Changing a nanobody at the surface of AmpR, one edit at a time

The residue that gives this site its character is an arginine. It sits on a strand of the target among other arginines, with a patch of leucines close by, so a binder here meets positive charge and grease side by side. The target is AmpR, an HTH-type transcriptional activator from Enterobacteriaceae, known for controlling a beta-lactamase gene; the sequence used may be one domain of it.

Target sequence: MSKRLPPLNALRVFDAAARHLSFTRAAEELFVTQAAVSHQIKSLEDFLGLKLFRRRNRSLLLTEEGQSYFLDIKEIFFAINRRDA

The binder is a nanobody of 124 residues, numbered sequentially along the chain rather than by an antibody scheme.

Starting binder sequence: DVQLVESGGGLVQPGGSLRLSCAYSGSTSGIQIIDWYRQAPGKERELVAGISLLGSDDADSTNYADSVKGRFTISRDSAKNTVYLQMNSLKPEDTAVYYCNAIAVPRGEEYDYWGQGTQVTVSS

The predicted pose of the binder on its target:
Amino acid sequence: MSKRLPPLNALRVFDAAARHLSFTRAAEELFVTQAAVSHQIKSLEDFLGLKLFRRRNRSLLLTEEGQSYFLDIKEIFFAINRRDA
Amino acid sequence: DVQLVESGGGLVQPGGSLRLSCAYSGSTSGIQIIDWYRQAPGKERELVAGISLLGSDDADSTNYADSVKGRFTISRDSAKNTVYLQMNSLKPEDTAVYYCNAIAVPRGEEYDYWGQGTQVTVSS
């Protein structure tokens, strides 16, 4: 088994958090707590060695690296969904 | 650079409706959030509604100021690079200049872009 991939759950959590730009709304979508979302994001960032999110007063935003990773994740999920075509 | 152009403002009676449009252009790939703000005479500019551009059109993540919840709806059409603010059940207190704001992170730095504003007047 390859050790180069992060856990799928962390990718799922990141996808939701990026789409909402909100850990709270991601938690609502995924039926978990906000603390669980935050933990999964930090774990993913530690795995990658990158910061994926940044905070401002009222907003959560993706970093430049977060935007790039989000596009990669969307391509991965798109490819998985296309296998039935 | 990002350019934002608001339209759709005007004079309307209380209880009426308007739809504002914010067309964004230029270097738009780094935009993550579009917000609507408003500023009434003698007041500070305040957030009205916001939308994340990172989801799909059908699953947008939106937020609203308490004073407009249930009356205003923010939405977008990504094919037209346009964000809308549908304003229903308008009240005189909604009278303000409405501004579109875009937040982008193109090179690791956060940038705010603002449109010129469009006047909304609710008067009997």

Every structure and every binding effect described here was computed, and none was measured. The arginine is the target's Arg56. In the starting model, the binder's Glu110 and Asp112, both in CDR3, formed salt bridges with it. Ile103 and Val105 of CDR3 packed on the target's Leu61, while Gln32 and Ile33 of CDR1 and Leu54 of CDR2 covered its leucines from the other loops. Each mutant below was compared with the parent, meaning the best design so far.

The first mutant carried asparagine in place of Ser52, in CDR2. It ranked far lower than the parent, which was kept. Ser52 had used its side chain to hydrogen-bond to the backbone of the target's Arg19, and it had packed on Leu21. With asparagine, the model settled on no dependable placement. Asparagine is also polar, so its larger size may have been the problem.

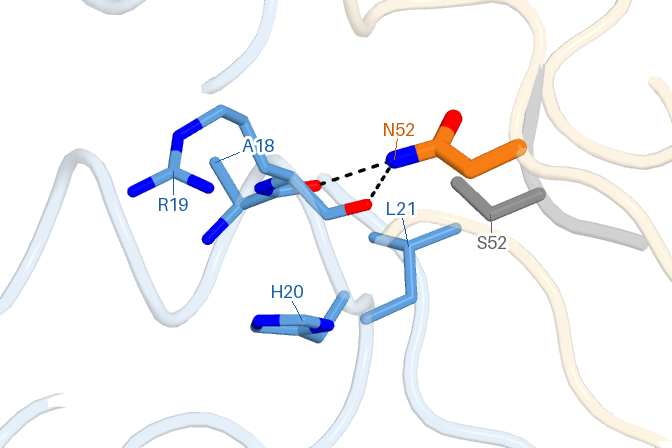
Asparagine in place of the binder's Ser52 (old side chain gray, new one orange, target residues blue), with the target's Ala18, Arg19, His20 and Leu21. Throughout, dashed lines are the polar contacts of just the one model drawn; the discussion ignores those that don't recur across predictions.

Next came asparagine in place of Gly55, also in CDR2. Predicted binding was weaker, and the parent stayed. Gly55 had only grazed the target's Arg19, whereas the new side chain rested firmly against it. Elsewhere, the binder's Ile103 lost its packing on Arg56. The extra contact perhaps counted for little because asparagine has no charge to pair with arginine.

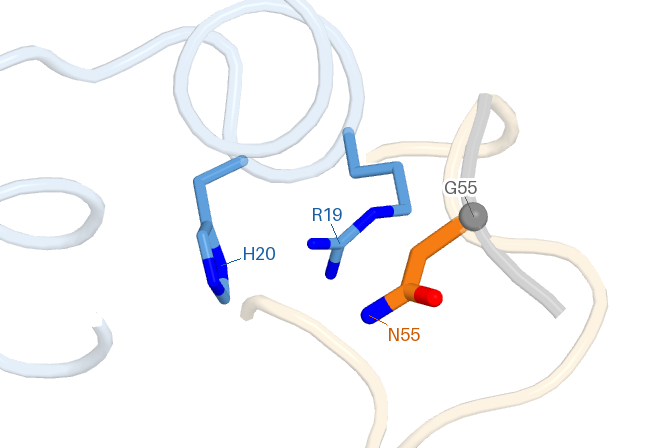
Asparagine in place of the binder's Gly55, with the target's Arg19 and His20.

Another mutant had arginine in place of Ser29, in CDR1. Predicted binding was unchanged, and the edit was not kept. Ser29 had brushed the target's Gln67; arginine brushed Glu64 instead. Their charges are opposite, but so slight a contact probably added little.

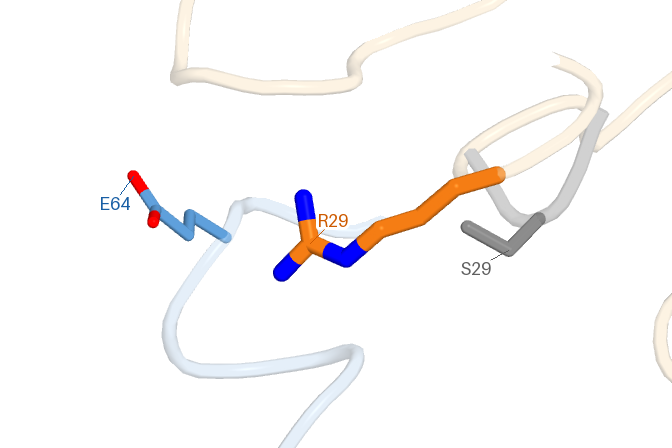
Arginine in place of the binder's Ser29, with the target's Glu64.

In CDR3, leucine was tried in place of Gly108. The predicted effect was negative, so the parent remained. The backbone of Gly108 had hydrogen-bonded to the target's Arg54, and Leu108 held no lasting contact with the target. Ile103 again lost its packing on Arg56. Glycine has no side chain, so leucine's added bulk may have been hard to fit here.

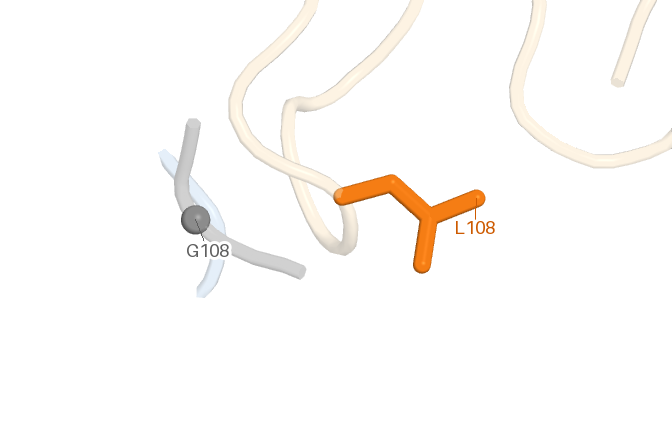
Leucine in place of the binder's Gly108, with the old binder laid onto the new pose and no target residue close enough to be drawn.

Attention then moved to CDR1, with leucine in place of Gln32. This edit was predicted to destabilize the complex strongly, and it was dropped. Gln32 had packed on the target's Leu61, Leu62 and Gln67 while its side chain hydrogen-bonded to the backbone of Leu62. The mutant gave no pose that could be trusted. Leucine could still cover grease but cannot form that hydrogen bond, which is a likely part of the loss.

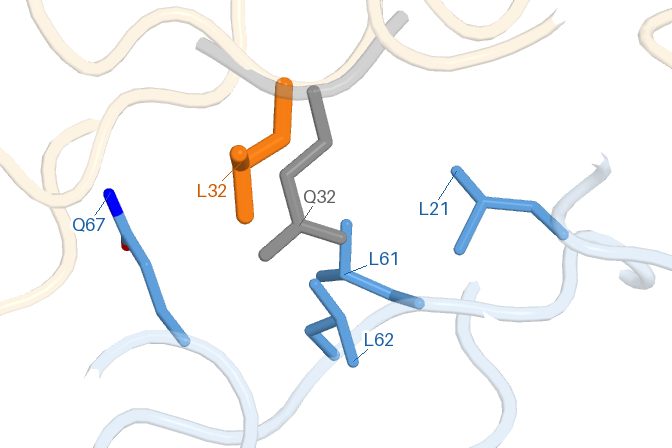
Leucine in place of the binder's Gln32, with the target's Leu21, Leu61, Leu62 and Gln67.

The same position was tested with tryptophan in place of Gln32. The mutant ranked far below the parent, which stood. Once more the placement was too uncertain to read contacts from. Tryptophan is much larger than glutamine, and its bulk may not have been tolerated.

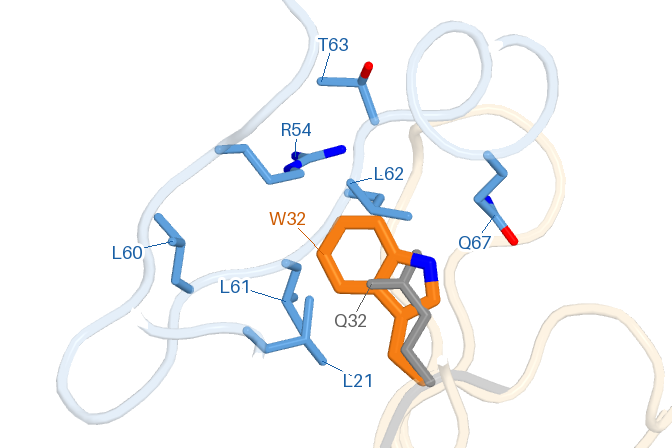
Tryptophan in place of the binder's Gln32, laid onto the earlier design's pose, with the target's Leu21, Arg54, Leu60, Leu61, Leu62, Thr63 and Gln67.

A second edit at Ser29 put alanine in place of the serine. Predicted binding was unchanged, and the parent was retained. The faint touch on the target's Gln67 disappeared. Since neither alanine nor arginine shifted the ranking, this position seems to lie at the margin of the interface.

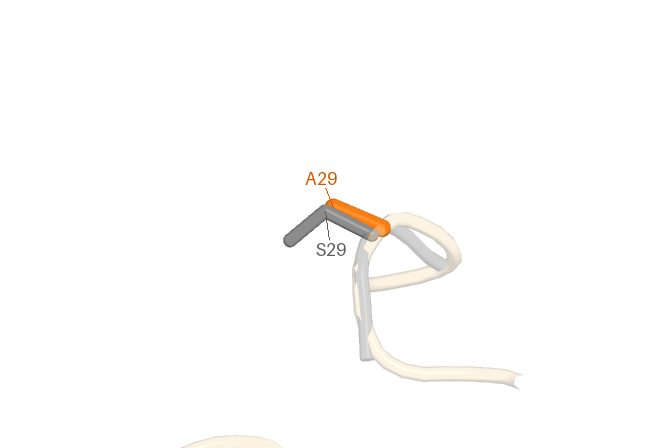
Alanine in place of the binder's Ser29, with no target residue close enough to be drawn.

Isoleucine in place of Gln32 followed. Predicted binding was far weaker, and the edit was discarded. As with leucine, the contacts to Leu61, Leu62 and Gln67 could not be recovered in any reliable pose. Isoleucine is greasy too, and it likewise lacks a group to hydrogen-bond to the target's backbone.

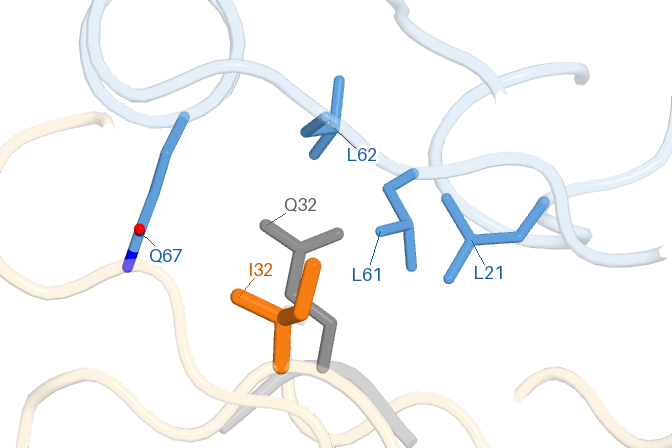
Isoleucine in place of the binder's Gln32, with the target's Leu21, Leu61, Leu62 and Gln67.

Then histidine was placed at the same site, in place of Gln32. It, too, ranked far lower, leaving the parent as it was. The model again found no convincing arrangement. Histidine is polar and able to hydrogen-bond, so polarity alone does not appear to be enough here; the particular shape of glutamine may matter as well.

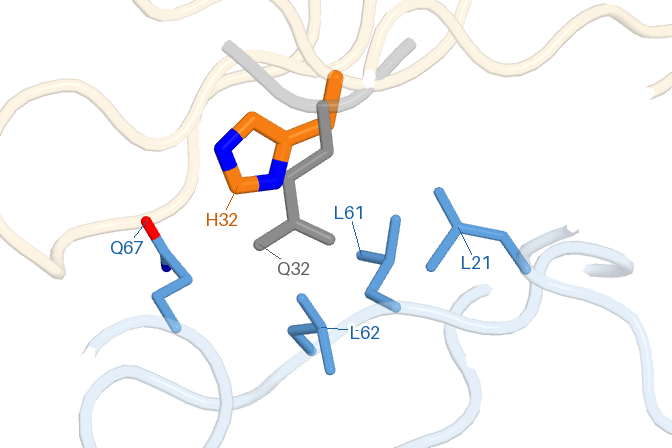
Histidine in place of the binder's Gln32, with the target's Leu21, Leu61, Leu62 and Gln67.

The next mutant had alanine in place of Pro106, in CDR3. It ranked higher, and became the new parent. Its own contact hardly explains this, because proline and alanine both only skimmed the target's Glu64. The visible change was nearby: the binder's Glu110 now formed a salt bridge with Arg54 as well as Arg56. That added pairing of opposite charges may account for some of the predicted gain.

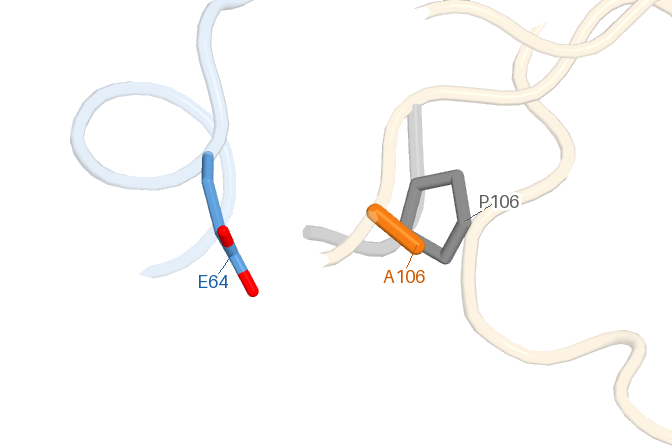
Alanine in place of the binder's Pro106, with the target's Glu64.

On this new parent, serine was introduced in place of Val105, in CDR3. Predicted binding was reduced, and the edit was not carried forward. Val105 had packed on the target's Arg54, Leu61 and Thr63, with its backbone hydrogen-bonded to Gln67. Serine made only glancing contact with Leu61, Leu62 and Gln67. Ser52 gained packing on Leu21, but Gln32 and Ser61 each lost some of theirs. Serine is smaller and more polar than valine, so it probably covered the greasy patch less well.

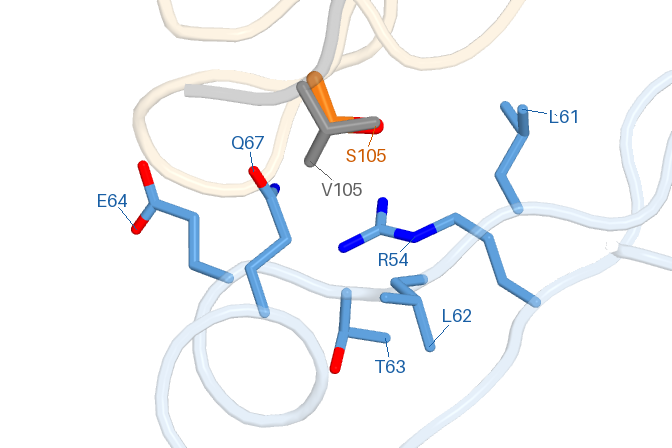
Serine in place of the binder's Val105, with the target's Arg54, Leu61, Leu62, Thr63, Glu64 and Gln67.

Asparagine in place of Gly30, in CDR1, was the next edit. It left predicted binding unchanged, and the parent was kept. Both residues did no more than touch the target's Gln67, so there was little contact for the edit to alter.

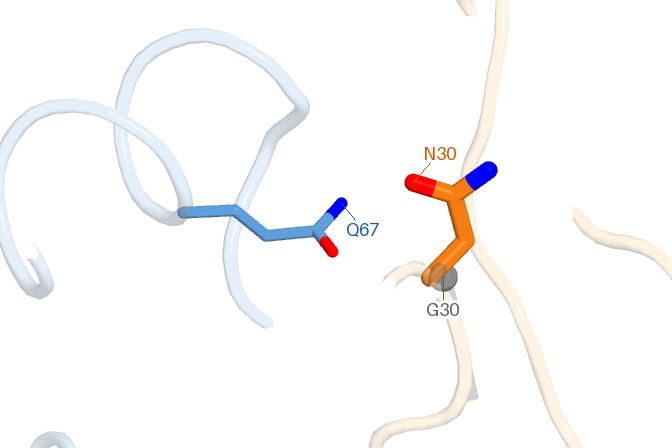
Asparagine in place of the binder's Gly30, with the target's Gln67.

At the heart of CDR3, tryptophan was put in place of Ile103. The mutant ranked lower and was set aside. Both side chains packed on the target's Leu61, so the listed contacts do not explain the drop. Tryptophan's greater size may have carried a cost that they do not show.

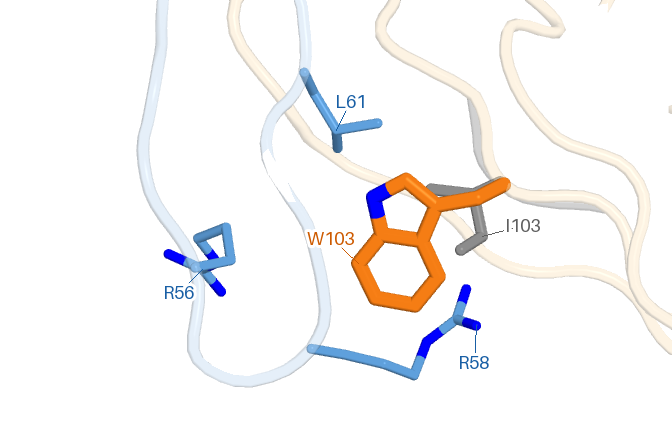
Tryptophan in place of the binder's Ile103, with the target's Arg56, Arg58 and Leu61.

A gentler change followed at that position, with leucine in place of Ile103. Predicted binding was unchanged, and isoleucine stayed. Leu103 met Leu61 more lightly and just reached the target's Ser59. Leucine and isoleucine are alike in size and greasiness, which fits the even result.

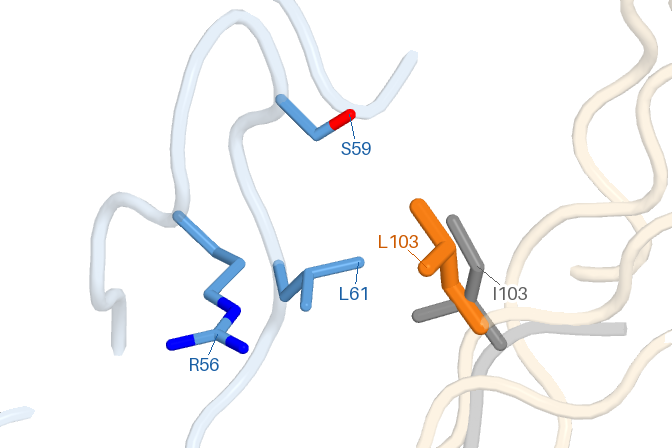
Leucine in place of the binder's Ile103, with the target's Arg56, Ser59 and Leu61.

The charged end of CDR3 was tested with aspartate in place of Glu110. The ranking came out level with the parent, which was retained. Glu110 had formed salt bridges with both Arg54 and Arg56 and had packed on Leu61. Aspartate kept the bridge to Arg54 and packed on Arg56, but lost the rest. The negative charge was preserved, which may be why the shorter side chain cost so little.

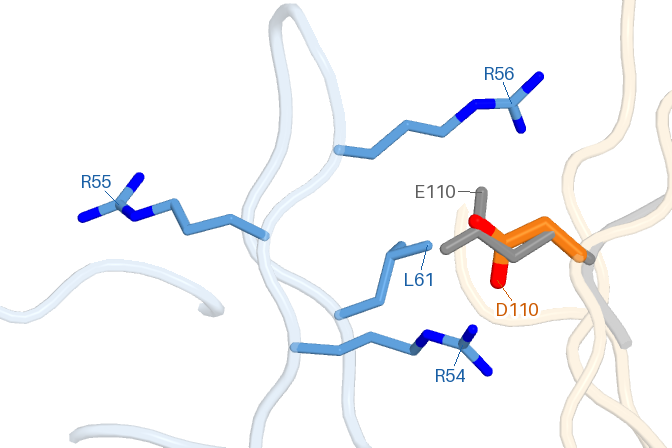
Aspartate in place of the binder's Glu110, with the target's Arg54, Arg55, Arg56 and Leu61.

In CDR2, glutamate was tried in place of Asp57. Predicted binding did not change, and the edit was left out. Neither residue held a steady contact with the target, and both carry a negative charge, so a neutral outcome is unsurprising.

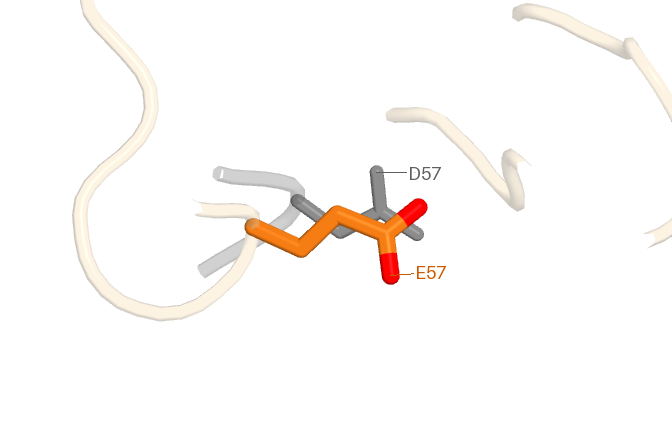
Glutamate in place of the binder's Asp57, with no target residue close enough to be drawn.

Also in CDR2, valine was placed in place of Leu54. This edit was predicted to stabilize the complex, and the mutant became the parent, carrying alanine at 106 as well. Leu54 had packed on the target's Ala18, Leu21, Leu62 and Phe70. Valine kept all four and added Arg19. It is smaller but still greasy, and may simply have fitted this pocket better.

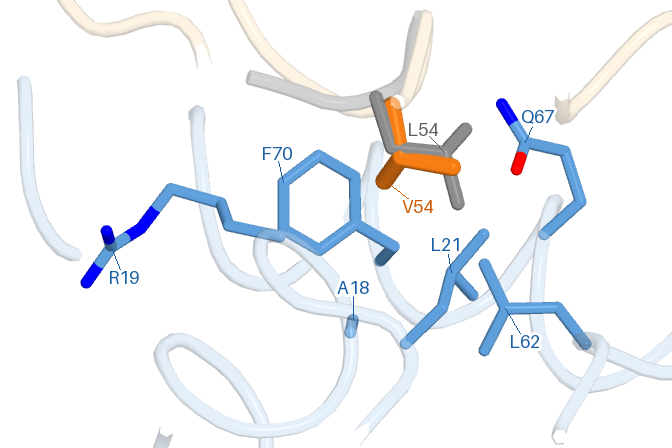
Valine in place of the binder's Leu54, with the target's Ala18, Arg19, Leu21, Leu62, Gln67 and Phe70.

Asparagine in place of Ser52 was then tried again, now on the improved parent. The predicted effect was negative, though less severe than before, and serine was kept. This time a pose could be read: the side chain hydrogen-bonded to the backbone of the target's His20 instead of Arg19, and packed on Leu21. A hydrogen bond was still present, so asparagine's extra size remains the likelier difficulty.

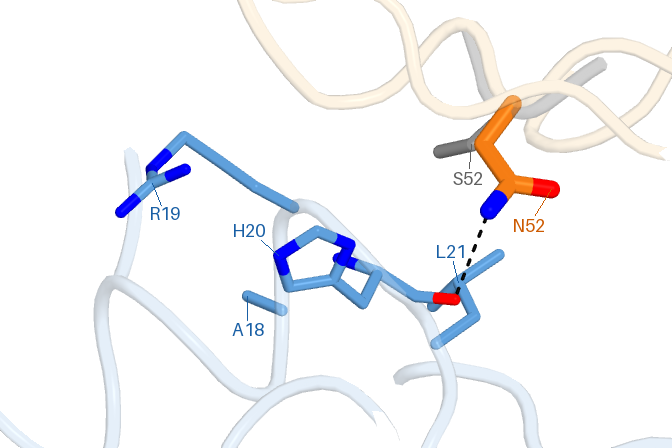
Asparagine in place of the binder's Ser52, with the target's Ala18, Arg19, His20 and Leu21.

The best design therefore carried two edits, alanine in place of Pro106 and valine in place of Leu54. It ranked far higher than the starting design, with moderate confidence in its modelled interface.

Final binder sequence: DVQLVESGGGLVQPGGSLRLSCAYSGSTSGIQIIDWYRQAPGKERELVAGISLVGSDDADSTNYADSVKGRFTISRDSAKNTVYLQMNSLKPEDTAVYYCNAIAVARGEEYDYWGQGTQVTVSS

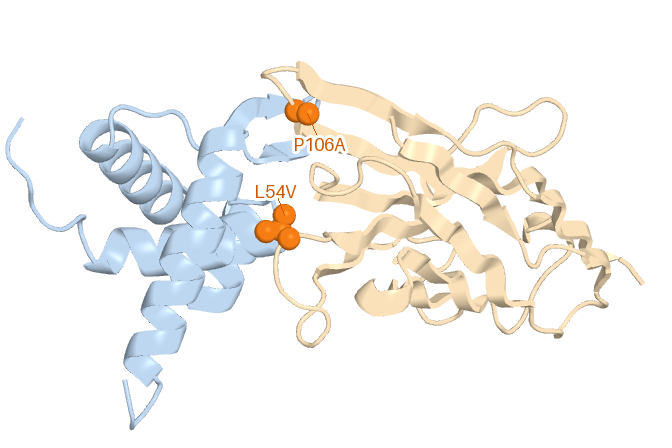
The whole final complex, with the target in pale blue, the binder in pale orange, and the side chains that differ from the start as orange spheres.

What this target wants, as far as the predictions go, is a binder that meets grease with grease and positive charge with negative. Position 54 favored a compact greasy side chain against Ala18, Leu21, Leu62 and Phe70, with valine ahead of leucine. Position 103 accepted isoleucine or leucine over Leu61, but not tryptophan, and position 105 favored valine over serine. An acid at 110 suited Arg54 and Arg56, whether glutamate or aspartate; Asp112 also paired with Arg56 but was never varied. Gln32 was the most demanding position, since leucine, isoleucine, histidine and tryptophan all fared far worse. Small residues were favored at 52, 55 and 108, where every larger one tried ranked lower. Alanine was preferred to proline at 106, for reasons the contacts only partly suggest. Edits at 29, 30 and 57, where contact was faint or absent, made no predicted difference. The predictions therefore favor keeping Gln32, sparing the tight spots from bulk, and refining the fit of side chains that already touch the target.